# Nanobody variants against a hemerythrin-like domain-containing protein

The target, a hemerythrin-like domain-containing protein: MAEVIWDNSLLIGVGLIDDQHKIWIDKFNKLASAVECRQGPYQISQTLSFLIDYTDLHFSTEEKHMAASSYHGLAAHKKKHDDLKDTLNELVRDYNEEGAYNALADHINNFLAKWLIDHIKQTDQKFGAFLREKKIEIKE

The starting nanobody, numbered sequentially along its chain: QLQLVESGGGLVQAGGSMRLSCAASGSISKYVMGWHRQAPGKQRELVAAILGAATLYDDSVKGRFTISRDNTKNTVYLQMNSLKVEDTAVYYCAREGFGPGGGEYWGQGTQVTVSS

Folding the sequences together gives this model.
């Protein structure tokens, strides 16, 4: 079971982004649960779409604030965002065309959960540290 | 039966670079592909993985190693830069799956030895 459990080691110290990370994890866990419980194709496609839509919102929020704060790591961070979005869009297409239940389960268990955690801890926390160093506060 | 064949290993001095290749006998485009390594006396560990365009890395190699793939050639690569003695290991290519240890299909491995 590839459930991501929130704990405070995932905090980056920016309230808006920390709240979005909690929602993002919730969307991921709903997808993982739907696949593990073998919910119907409609329910799985819906939870995958919710995750993808929220991922796009979350990444856009981060990229906007990285640009506004002149964060030196924006280009590298955006590349990671774009690569994951491309991957998720490919998974949606493959699932909708082929109904590849086991493949989606494999991708969740063997890649996506770890990617999400590593991205928060390894990439987003660097942005949080930058904002604290520059004394920049994000409100929205 | 999918076959994975690694190549490109050998002896390199610390600070040097090396590129490993993994040729697959069938399509890899829709799978998680990974590089693992096993140093003497240690457990096999995931070094890097790729799914679509997205990649992930073990902390010990982040910034130094790059996984990539060419789906038209059914080949996965591991570019290793700024090599350290602790990178010495047998490196295995894997197609990941539900099997024990994460990998479903494994190559035979290629030795990488980093000398000081």
């Amino acid at each position: 079971m590839a459930e991501v459990i929130w704990d405070n080691s995932l905090l980056i110290g920016v309230g808006l982004i920390d709240d979005q990370h909690k929602i993002w994890i919730d969307k991921f866990n709903k997808l993982a649960s739907a696949v593990e419980c073998r919910q119907g194709p409609y329910q799985i496609s819906q939870t995958l779409s919710f995750l993808i839509d929220y991922t796009d919102l979350h990444f856009s929020t981060e990229e906007k604030h990285m640009a506004a704060s002149s964060y030196h790591g924006l280009a590298a961070h955006k590349k990671k965002h774009d690569d994951l979005k491309d991957t998720l869009n490919e998974l949606v297409r493959d699932y909708n065309e082929e109904g590849a239940y086991n493949a989606l389960a494999d991708h969740i268990n063997n890649f996506l959960a770890k990617w999400l955690i590593d991205h928060i801890k390894q990439t987003d926390q660097k942005f949080g540290a930058f904002l604290r160093e520059k004394k920049i506060e994000i409100k929205e | 039966q999918l076959q994975l064949v690694e190549s490109g290993g050998g002896l390199v001095q610390a600070g040097g670079s090396m590129r490993l290749s993994c040729a697959a006998s069938g399509s890899i485009s829709k799978y998680v592909m990974g590089w693992h390594r096993q140093a003497p006396g240690k457990q096999r560990e995931l070094v890097a993985a790729i799914l679509g365009a997205a990649t992930l890395y073990d902390d010990s190699v982040k910034g130094r190693f790059t996984i990539s793939r060419d789906n038209t050639k059914n080949t996965v690569y591991l570019q290793m830069n700024s090599l350290k003695v602790e990178d010495t290991a047998v490196y295995y290519c894997a197609r990941e799956g539900f099997g024990p240890g994460g990998g479903e299909y494994w190559g035979q491995g290629t030795q990488v030895t980093v000398s000081s």

Every structure and binding outcome described here was predicted by computation, and none was measured.

## Round 1

Mutating nanobody isoleucine 50 to tryptophan and leucine 56 to glycine was predicted to destabilize the complex greatly. In CDR2, Leu56 had rested against target Phe111, Lys114 and Trp115, while Ile50 only grazed Phe111. The variant could not be placed reliably. Either the loss of a side chain at 56 or the added bulk at 50 may have been responsible, and the starting design remained the parent.

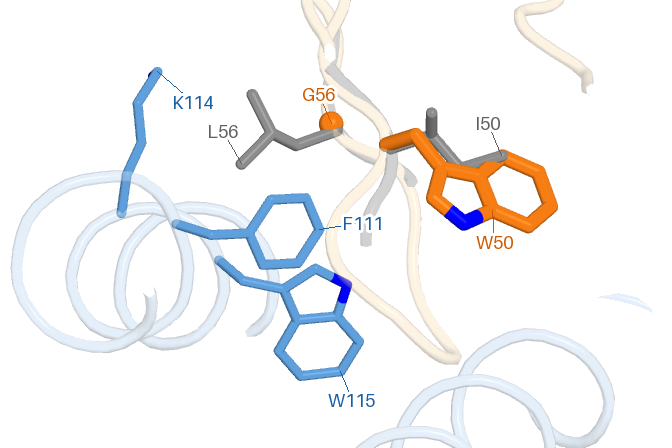
Leucine 56 to glycine and isoleucine 50 to tryptophan, overlaid on the parent's pose, with old side chains gray, new ones orange and target Phe111, Lys114 and Trp115 blue. The close-ups each come from a single predicted structure, whose polar contacts are dashed; the text counts only contacts that most of the models share.

## Round 2

Changing threonine 55 to lysine and leucine 56 to glutamine also strongly destabilized the modelled complex. The parent's Thr55 backbone had hydrogen-bonded to target Trp115. The variant adopted a different pose, with Lys55 brushing target Pro41 and Gln56 meeting target Gly40, Pro41 and the Tyr42 backbone. This suggested that the original CDR2 segment helped set the binding orientation, and it was retained.

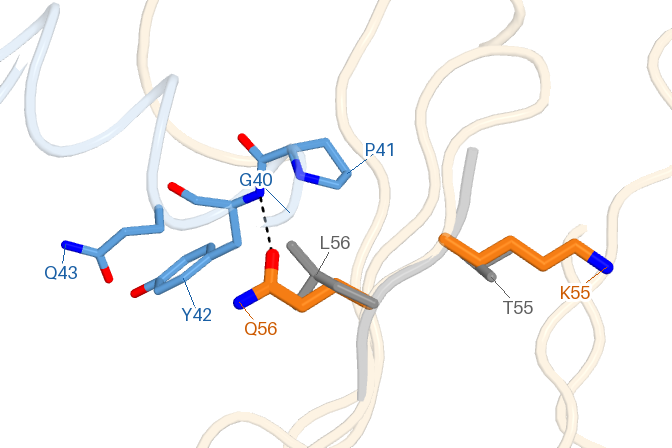
Leucine 56 to glutamine and threonine 55 to lysine near target Gly40 through Gln43, with the parent overlaid on the new pose.

## Round 3

Glycine 52 to tyrosine, together with phenylalanine 98 to arginine, was predicted to stabilize the complex. Gly52 in CDR2 had scarcely reached the target, whereas Tyr52 lay against its Thr87, Glu90 and Leu91 and hydrogen-bonded to its Asp94. In CDR3, Arg98 made only a glancing contact with target Asp106, where Phe98 had packed. The tyrosine therefore seemed the likelier source of the gain, although it was not tested alone. Both mutations passed into the new parent.

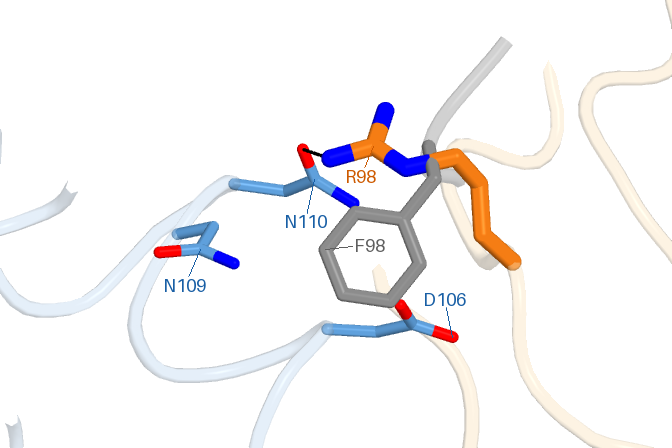
Phenylalanine 98 to arginine near target Asp106, Asn109 and Asn110, with the previous parent overlaid on the new pose.

## Round 4

The combination of leucine 51 to valine and glutamate 96 to serine was predicted to destabilize the complex and was dropped. Val51 in CDR2 kept the backbone hydrogen bond to target Thr87 and the contacts with His107 and Phe111, but neither it nor its neighbor Tyr52 still packed against target Leu91. In CDR3, Ser96 gained a hydrogen bond to target Asp106, which apparently did not offset the lost hydrophobic packing.

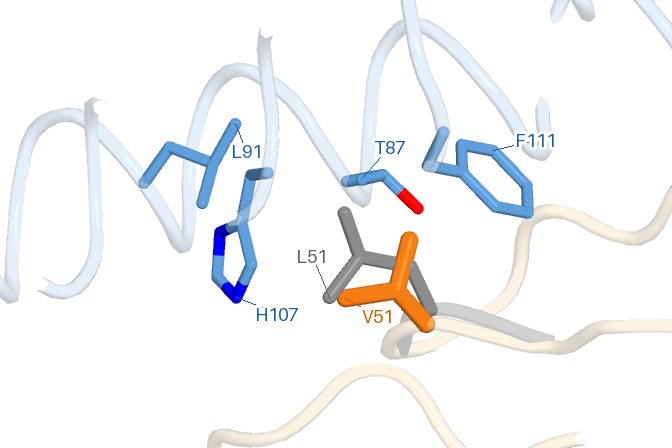
Leucine 51 to valine beside target Thr87, Leu91, His107 and Phe111.

## Round 5

Mutating lysine 30 to serine and tyrosine 52 to leucine caused a large predicted destabilization. Lys30 in CDR1 had formed salt bridges with target Asp94 and Glu98, and Tyr52 had also bonded to Asp94. No dependable pose emerged, but serine lacks the charge and leucine the hydroxyl that plausibly suited this acidic patch. The parent was kept.

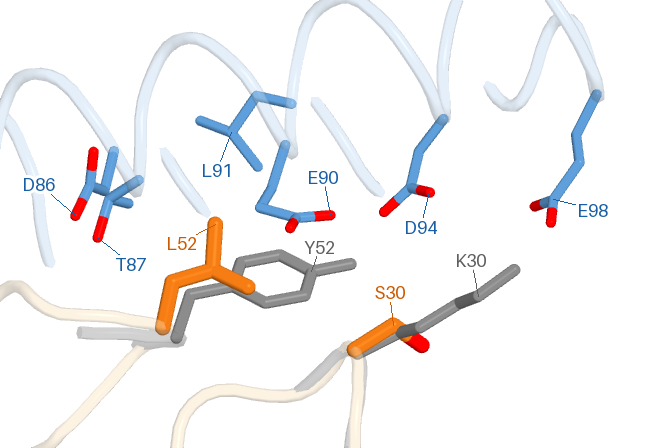
Tyrosine 52 to leucine and lysine 30 to serine, overlaid on the parent's pose near target Glu90, Leu91, Asp94 and Glu98.

## Round 6

Valine 32 to glutamine with alanine 54 to phenylalanine was predicted to destabilize the complex severely, and neither was kept. Val32 in CDR1 had touched target Phe111, while Ala54 in CDR2 had fitted against target Leu84, Thr87 and Phe111. The variant's placement was uncertain. A ring may have crowded the alanine's site, or a polar amide may have suited the aromatic surface poorly.

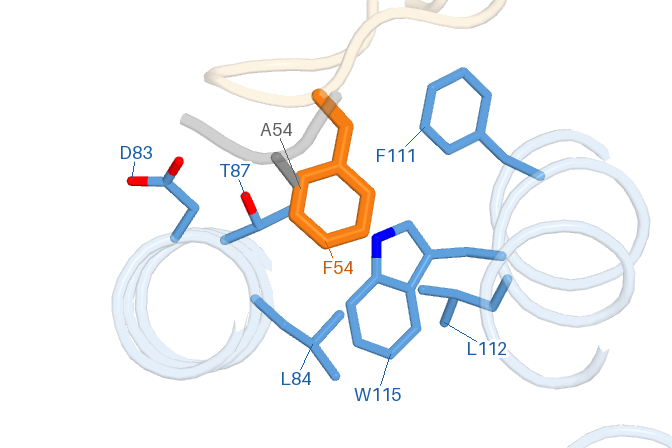
Alanine 54 to phenylalanine among target Leu84, Thr87, Phe111 and Trp115.

## Round 7

Changing valine 32 to isoleucine and proline 100 to glycine left predicted stability about the same. The larger Ile32 kept target Phe111 and also reached His107 and Asn110. In CDR3, Gly100 grazed target Asn110, and Arg98 settled against target Asn102 and Asp106. These added contacts brought no clear benefit, so the parent stood.

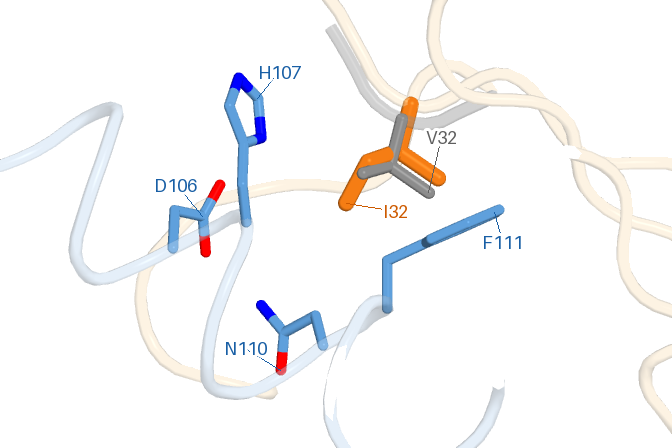
Valine 32 to isoleucine beside target Asp106, His107, Asn110 and Phe111.

## Round 8

Leucine 51 to phenylalanine and glycine 99 to serine made little difference to predicted stability. Phe51 preserved leucine's contacts and extended to target Leu112, while Ser99 in CDR3 only skimmed target Asn110. The site around nanobody position 51 seemed able to accept a larger hydrophobic group, but neither mutation was carried forward.

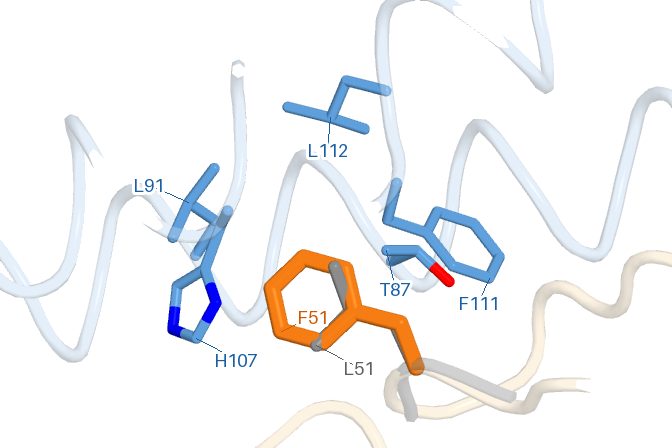
Leucine 51 to phenylalanine among target Thr87, Leu91, His107, Phe111 and Leu112.

## Round 9

With alanine 54 changed to tryptophan and arginine 98 to asparagine, the modelled complex was greatly destabilized. No reliable pose was obtained, and the parent was retained. Arg98 had little contact to lose, whereas Ala54 sat close enough to target Thr87 for a backbone hydrogen bond. As in round 6, excess bulk at position 54 was a plausible cause.

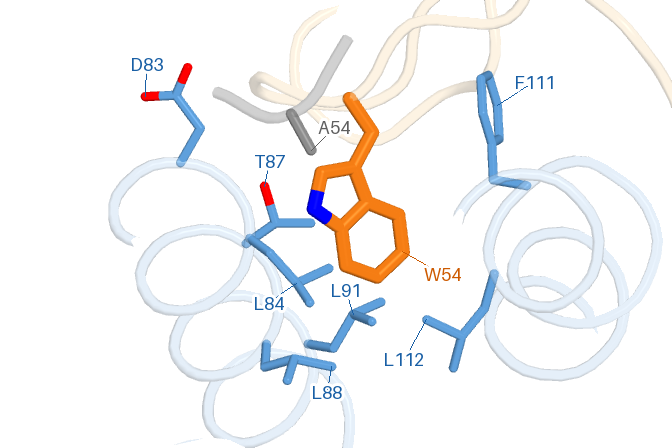
Alanine 54 to tryptophan among target Leu84, Thr87, Leu88, Leu91 and Phe111.

## Round 10

Leucine 51 to threonine plus alanine 53 to arginine was predicted to destabilize the complex sharply. Both original residues had made backbone hydrogen bonds to target Thr87, and Ala53 had also lain against target Asp83. The variant had no convincing placement and was discarded. Threonine may have been too small and polar to replace leucine, and the long arginine may have fitted poorly despite the nearby acid.

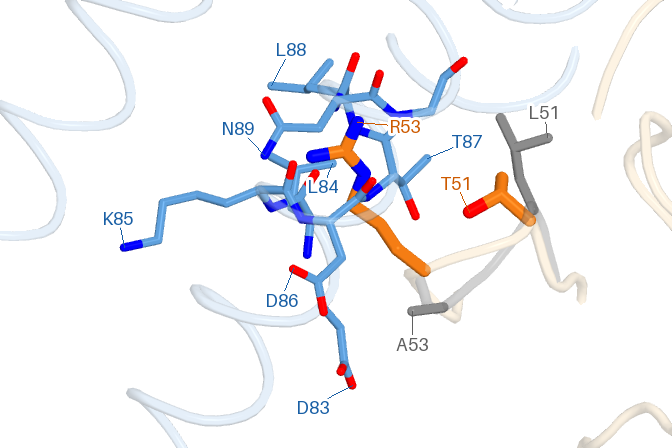
Leucine 51 to threonine and alanine 53 to arginine, overlaid on the parent's pose along target Asp83 through Glu90.

## Round 11

Mutating isoleucine 50 to leucine and leucine 51 to valine produced a large predicted destabilization, leaving the parent in place. The pose was unresolved. Valine had already been associated with lost packing against target Leu91 in round 4, but Ile50 hardly met the target, so the contacts did not explain the greater loss here.

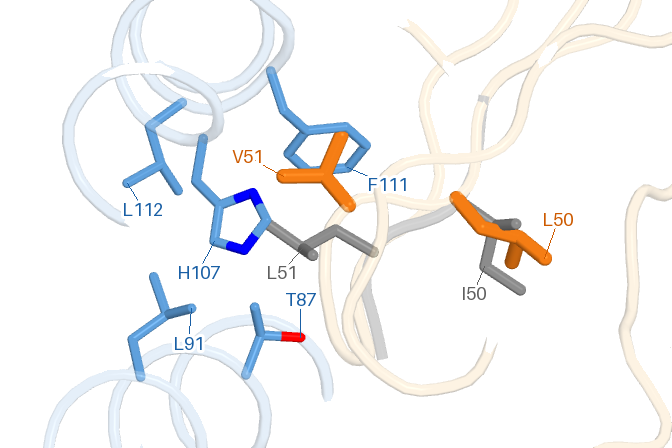
Leucine 51 to valine and isoleucine 50 to leucine, overlaid on the parent's pose near target Thr87, Leu91, His107 and Phe111.

## Round 12

Arginine 98 to phenylalanine and glutamate 104 to phenylalanine, both in CDR3, were predicted to stabilize the complex. The restored Phe98 lay against target Ala103, Asp106 and His107, and Phe104 met target Asn110, whereas Glu104 had made no lasting contact. Nanobody Glu96 gained a hydrogen bond to target His107, although it approached the like-charged Asp106, and nanobody Lys30 lost its packing with target Asp94. The rings probably covered this helix better than the charged side chains had. This variant became the parent.

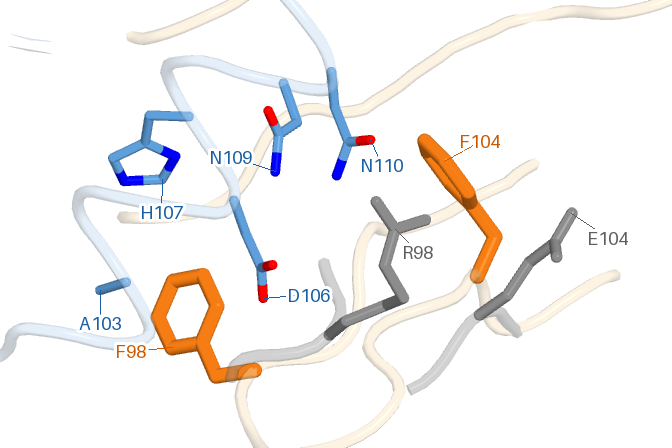
Arginine 98 and glutamate 104, each changed to phenylalanine, beside target Ala103, Asp106, His107 and Asn110.

## Round 13

Changing alanine 49 to phenylalanine and leucine 51 to histidine was predicted to destabilize the complex greatly. Both CDR2 residues had contacted target Phe111. Without a trustworthy pose, crowding at 49 could not be distinguished from unfavorable polarity at 51. Both mutations were dropped.

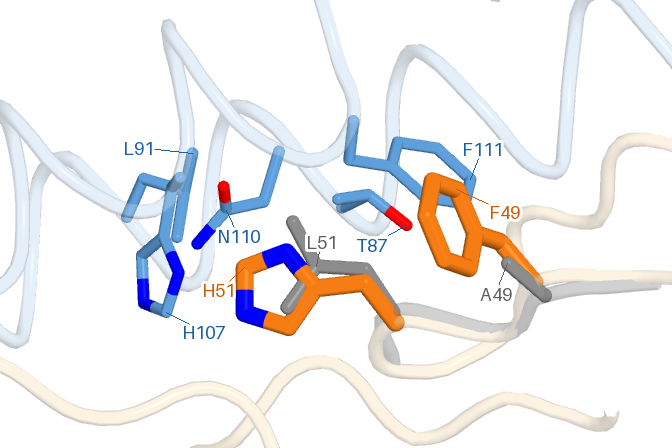
Leucine 51 to histidine and alanine 49 to phenylalanine, overlaid on the parent's pose near target Leu91, His107 and Phe111.

## Round 14

Leucine 51 to isoleucine with glycine 99 to methionine severely destabilized the predicted complex and was not kept. The binding geometry was uncertain. Isoleucine, like valine and threonine, branches next to the backbone and may have fitted poorly among target Thr87, Leu91, His107 and Phe111. Methionine could also have disturbed CDR3, where Gly99 had skirted target Asn102 and Asp106.

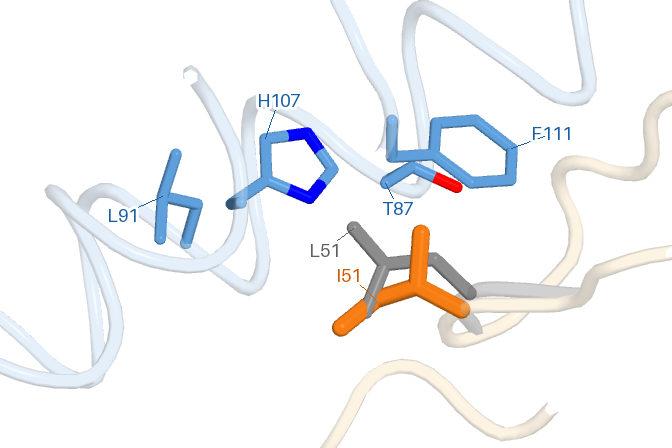
Leucine 51 to isoleucine beside target Thr87, Leu91, His107 and Phe111.

## Round 15

Glutamate 96 to glutamine and phenylalanine 98 to tyrosine were predicted to destabilize the complex, so the parent remained. Tyr98 kept phenylalanine's contacts. Gln96, however, lost the hydrogen bond to target His107 and moved against Asn110, where nanobody Phe104 no longer packed. This rearrangement pointed to position 96 as the likelier cause.

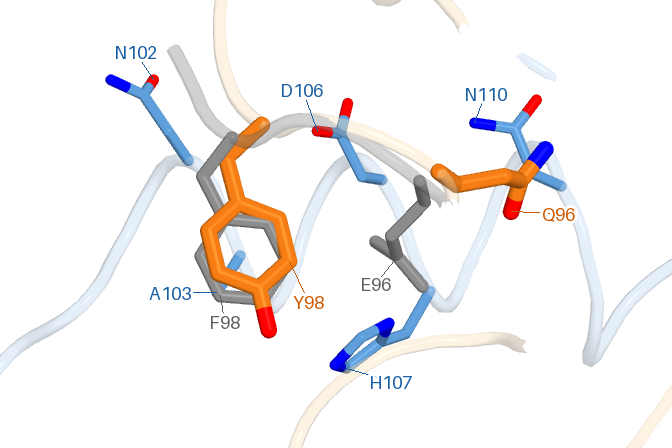
Glutamate 96 to glutamine and phenylalanine 98 to tyrosine near target Ala103, Asp106, His107 and Asn110.

## Round 16

Mutating lysine 30 to serine and proline 100 to glycine led to a large predicted destabilization. The variant lacked a credible pose and was set aside. Pro100 had only brushed target Asn102, and its replacement had been tolerated in round 7. Loss of the salt bridge from Lys30 to target Glu98 was thus the more probable explanation.

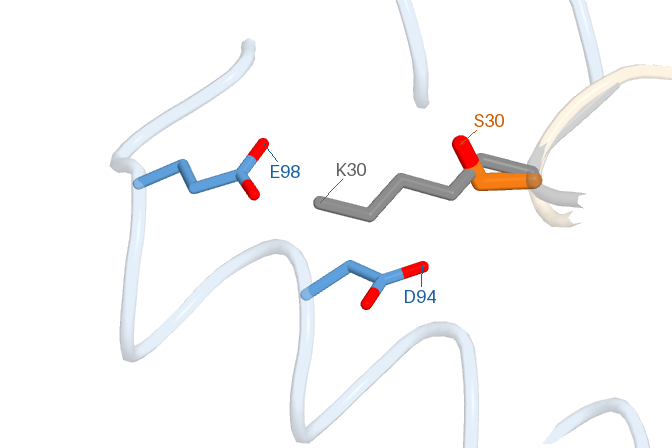
Lysine 30 to serine, overlaid on the parent's pose beside target Asp94 and Glu98.

## Round 17

Phenylalanine 98 to tyrosine with glycine 99 to glutamine left predicted stability essentially unchanged. Tyr98 retained the ring contacts and added a backbone hydrogen bond to target Asp106, which Gln99 touched only lightly. The parent was kept, but the tolerance of tyrosine supported the interpretation of round 15.

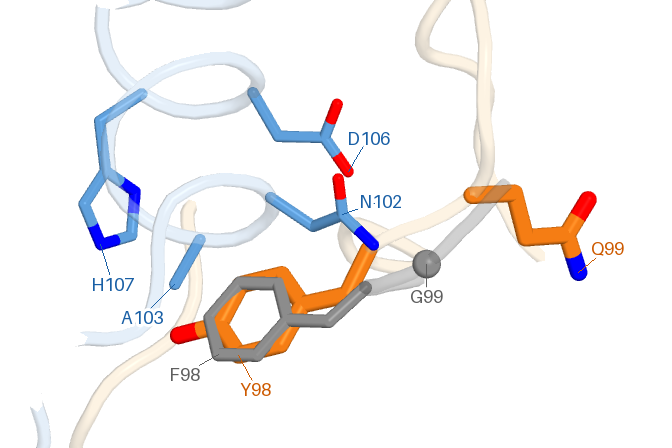
Phenylalanine 98 to tyrosine and glycine 99 to glutamine near target Asn102, Ala103, Asp106 and His107.

## Round 18

Leucine 56 to asparagine and proline 100 to glycine were predicted to stabilize the complex, and both were adopted. Asn56 gave up target Lys114 but stayed against Phe111 and Trp115 and hydrogen-bonded to Asp118. The backbones of nanobody Phe98, Gly99 and Gly100 gained hydrogen bonds to target Asp106. Glycine offers flexibility and a backbone NH that proline lacks, which may have helped the loop close around this aspartate. Neither mutation's share was isolated.

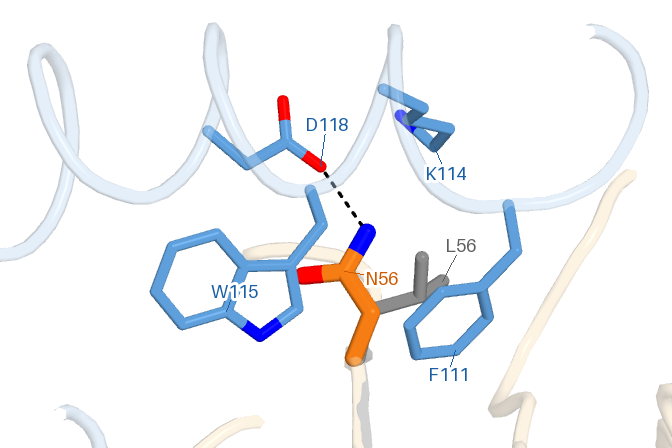
Leucine 56 to asparagine beside target Phe111, Lys114, Trp115 and Asp118.

## The resulting design

The round 18 variant was the best overall, with a complex predicted to be far more stable than the starting one. It differed from the start by Tyr52, Asn56, Gly100 and Phe104.

Its sequence: QLQLVESGGGLVQAGGSMRLSCAASGSISKYVMGWHRQAPGKQRELVAAILYAATNYDDSVKGRFTISRDNTKNTVYLQMNSLKVEDTAVYYCAREGFGGGGGFYWGQGTQVTVSS

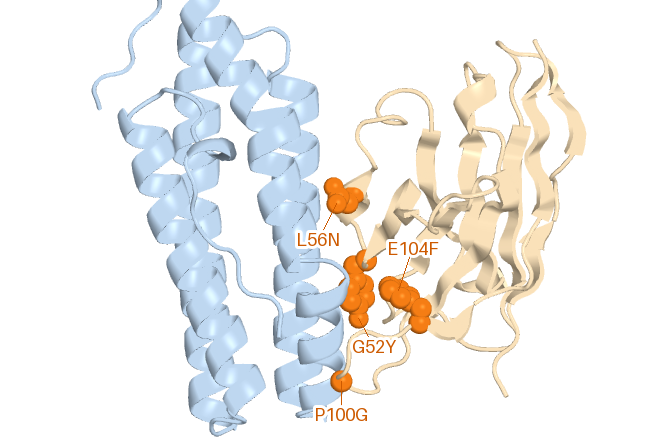
The final complex, with the target pale blue, the nanobody pale orange and side chains that differ from the start as orange spheres.

## What the predictions favored

The predictions favored a close fit of CDR2 against target Thr87, Leu91 and Phe111. In the nanobody, this meant leucine or phenylalanine at 51, tyrosine at 52 and small alanines at 49, 53 and 54, with Asn56 reaching target Asp118. CDR1 supplied an aliphatic residue at 32 and a positive Lys30 for target Asp94 and Glu98. In CDR3, the favored arrangement combined Glu96, aromatic rings at 98 and 104, and a glycine-rich backbone bonding to target Asp106.

The models disfavored variants with serine at nanobody position 30, bulky residues at 49, 53 or 54, polar or beta-branched residues at 51, glycine or glutamine at 56, or replacements of Ile50 or Glu96. Because all mutations came in pairs, these preferences for single positions remained inferences.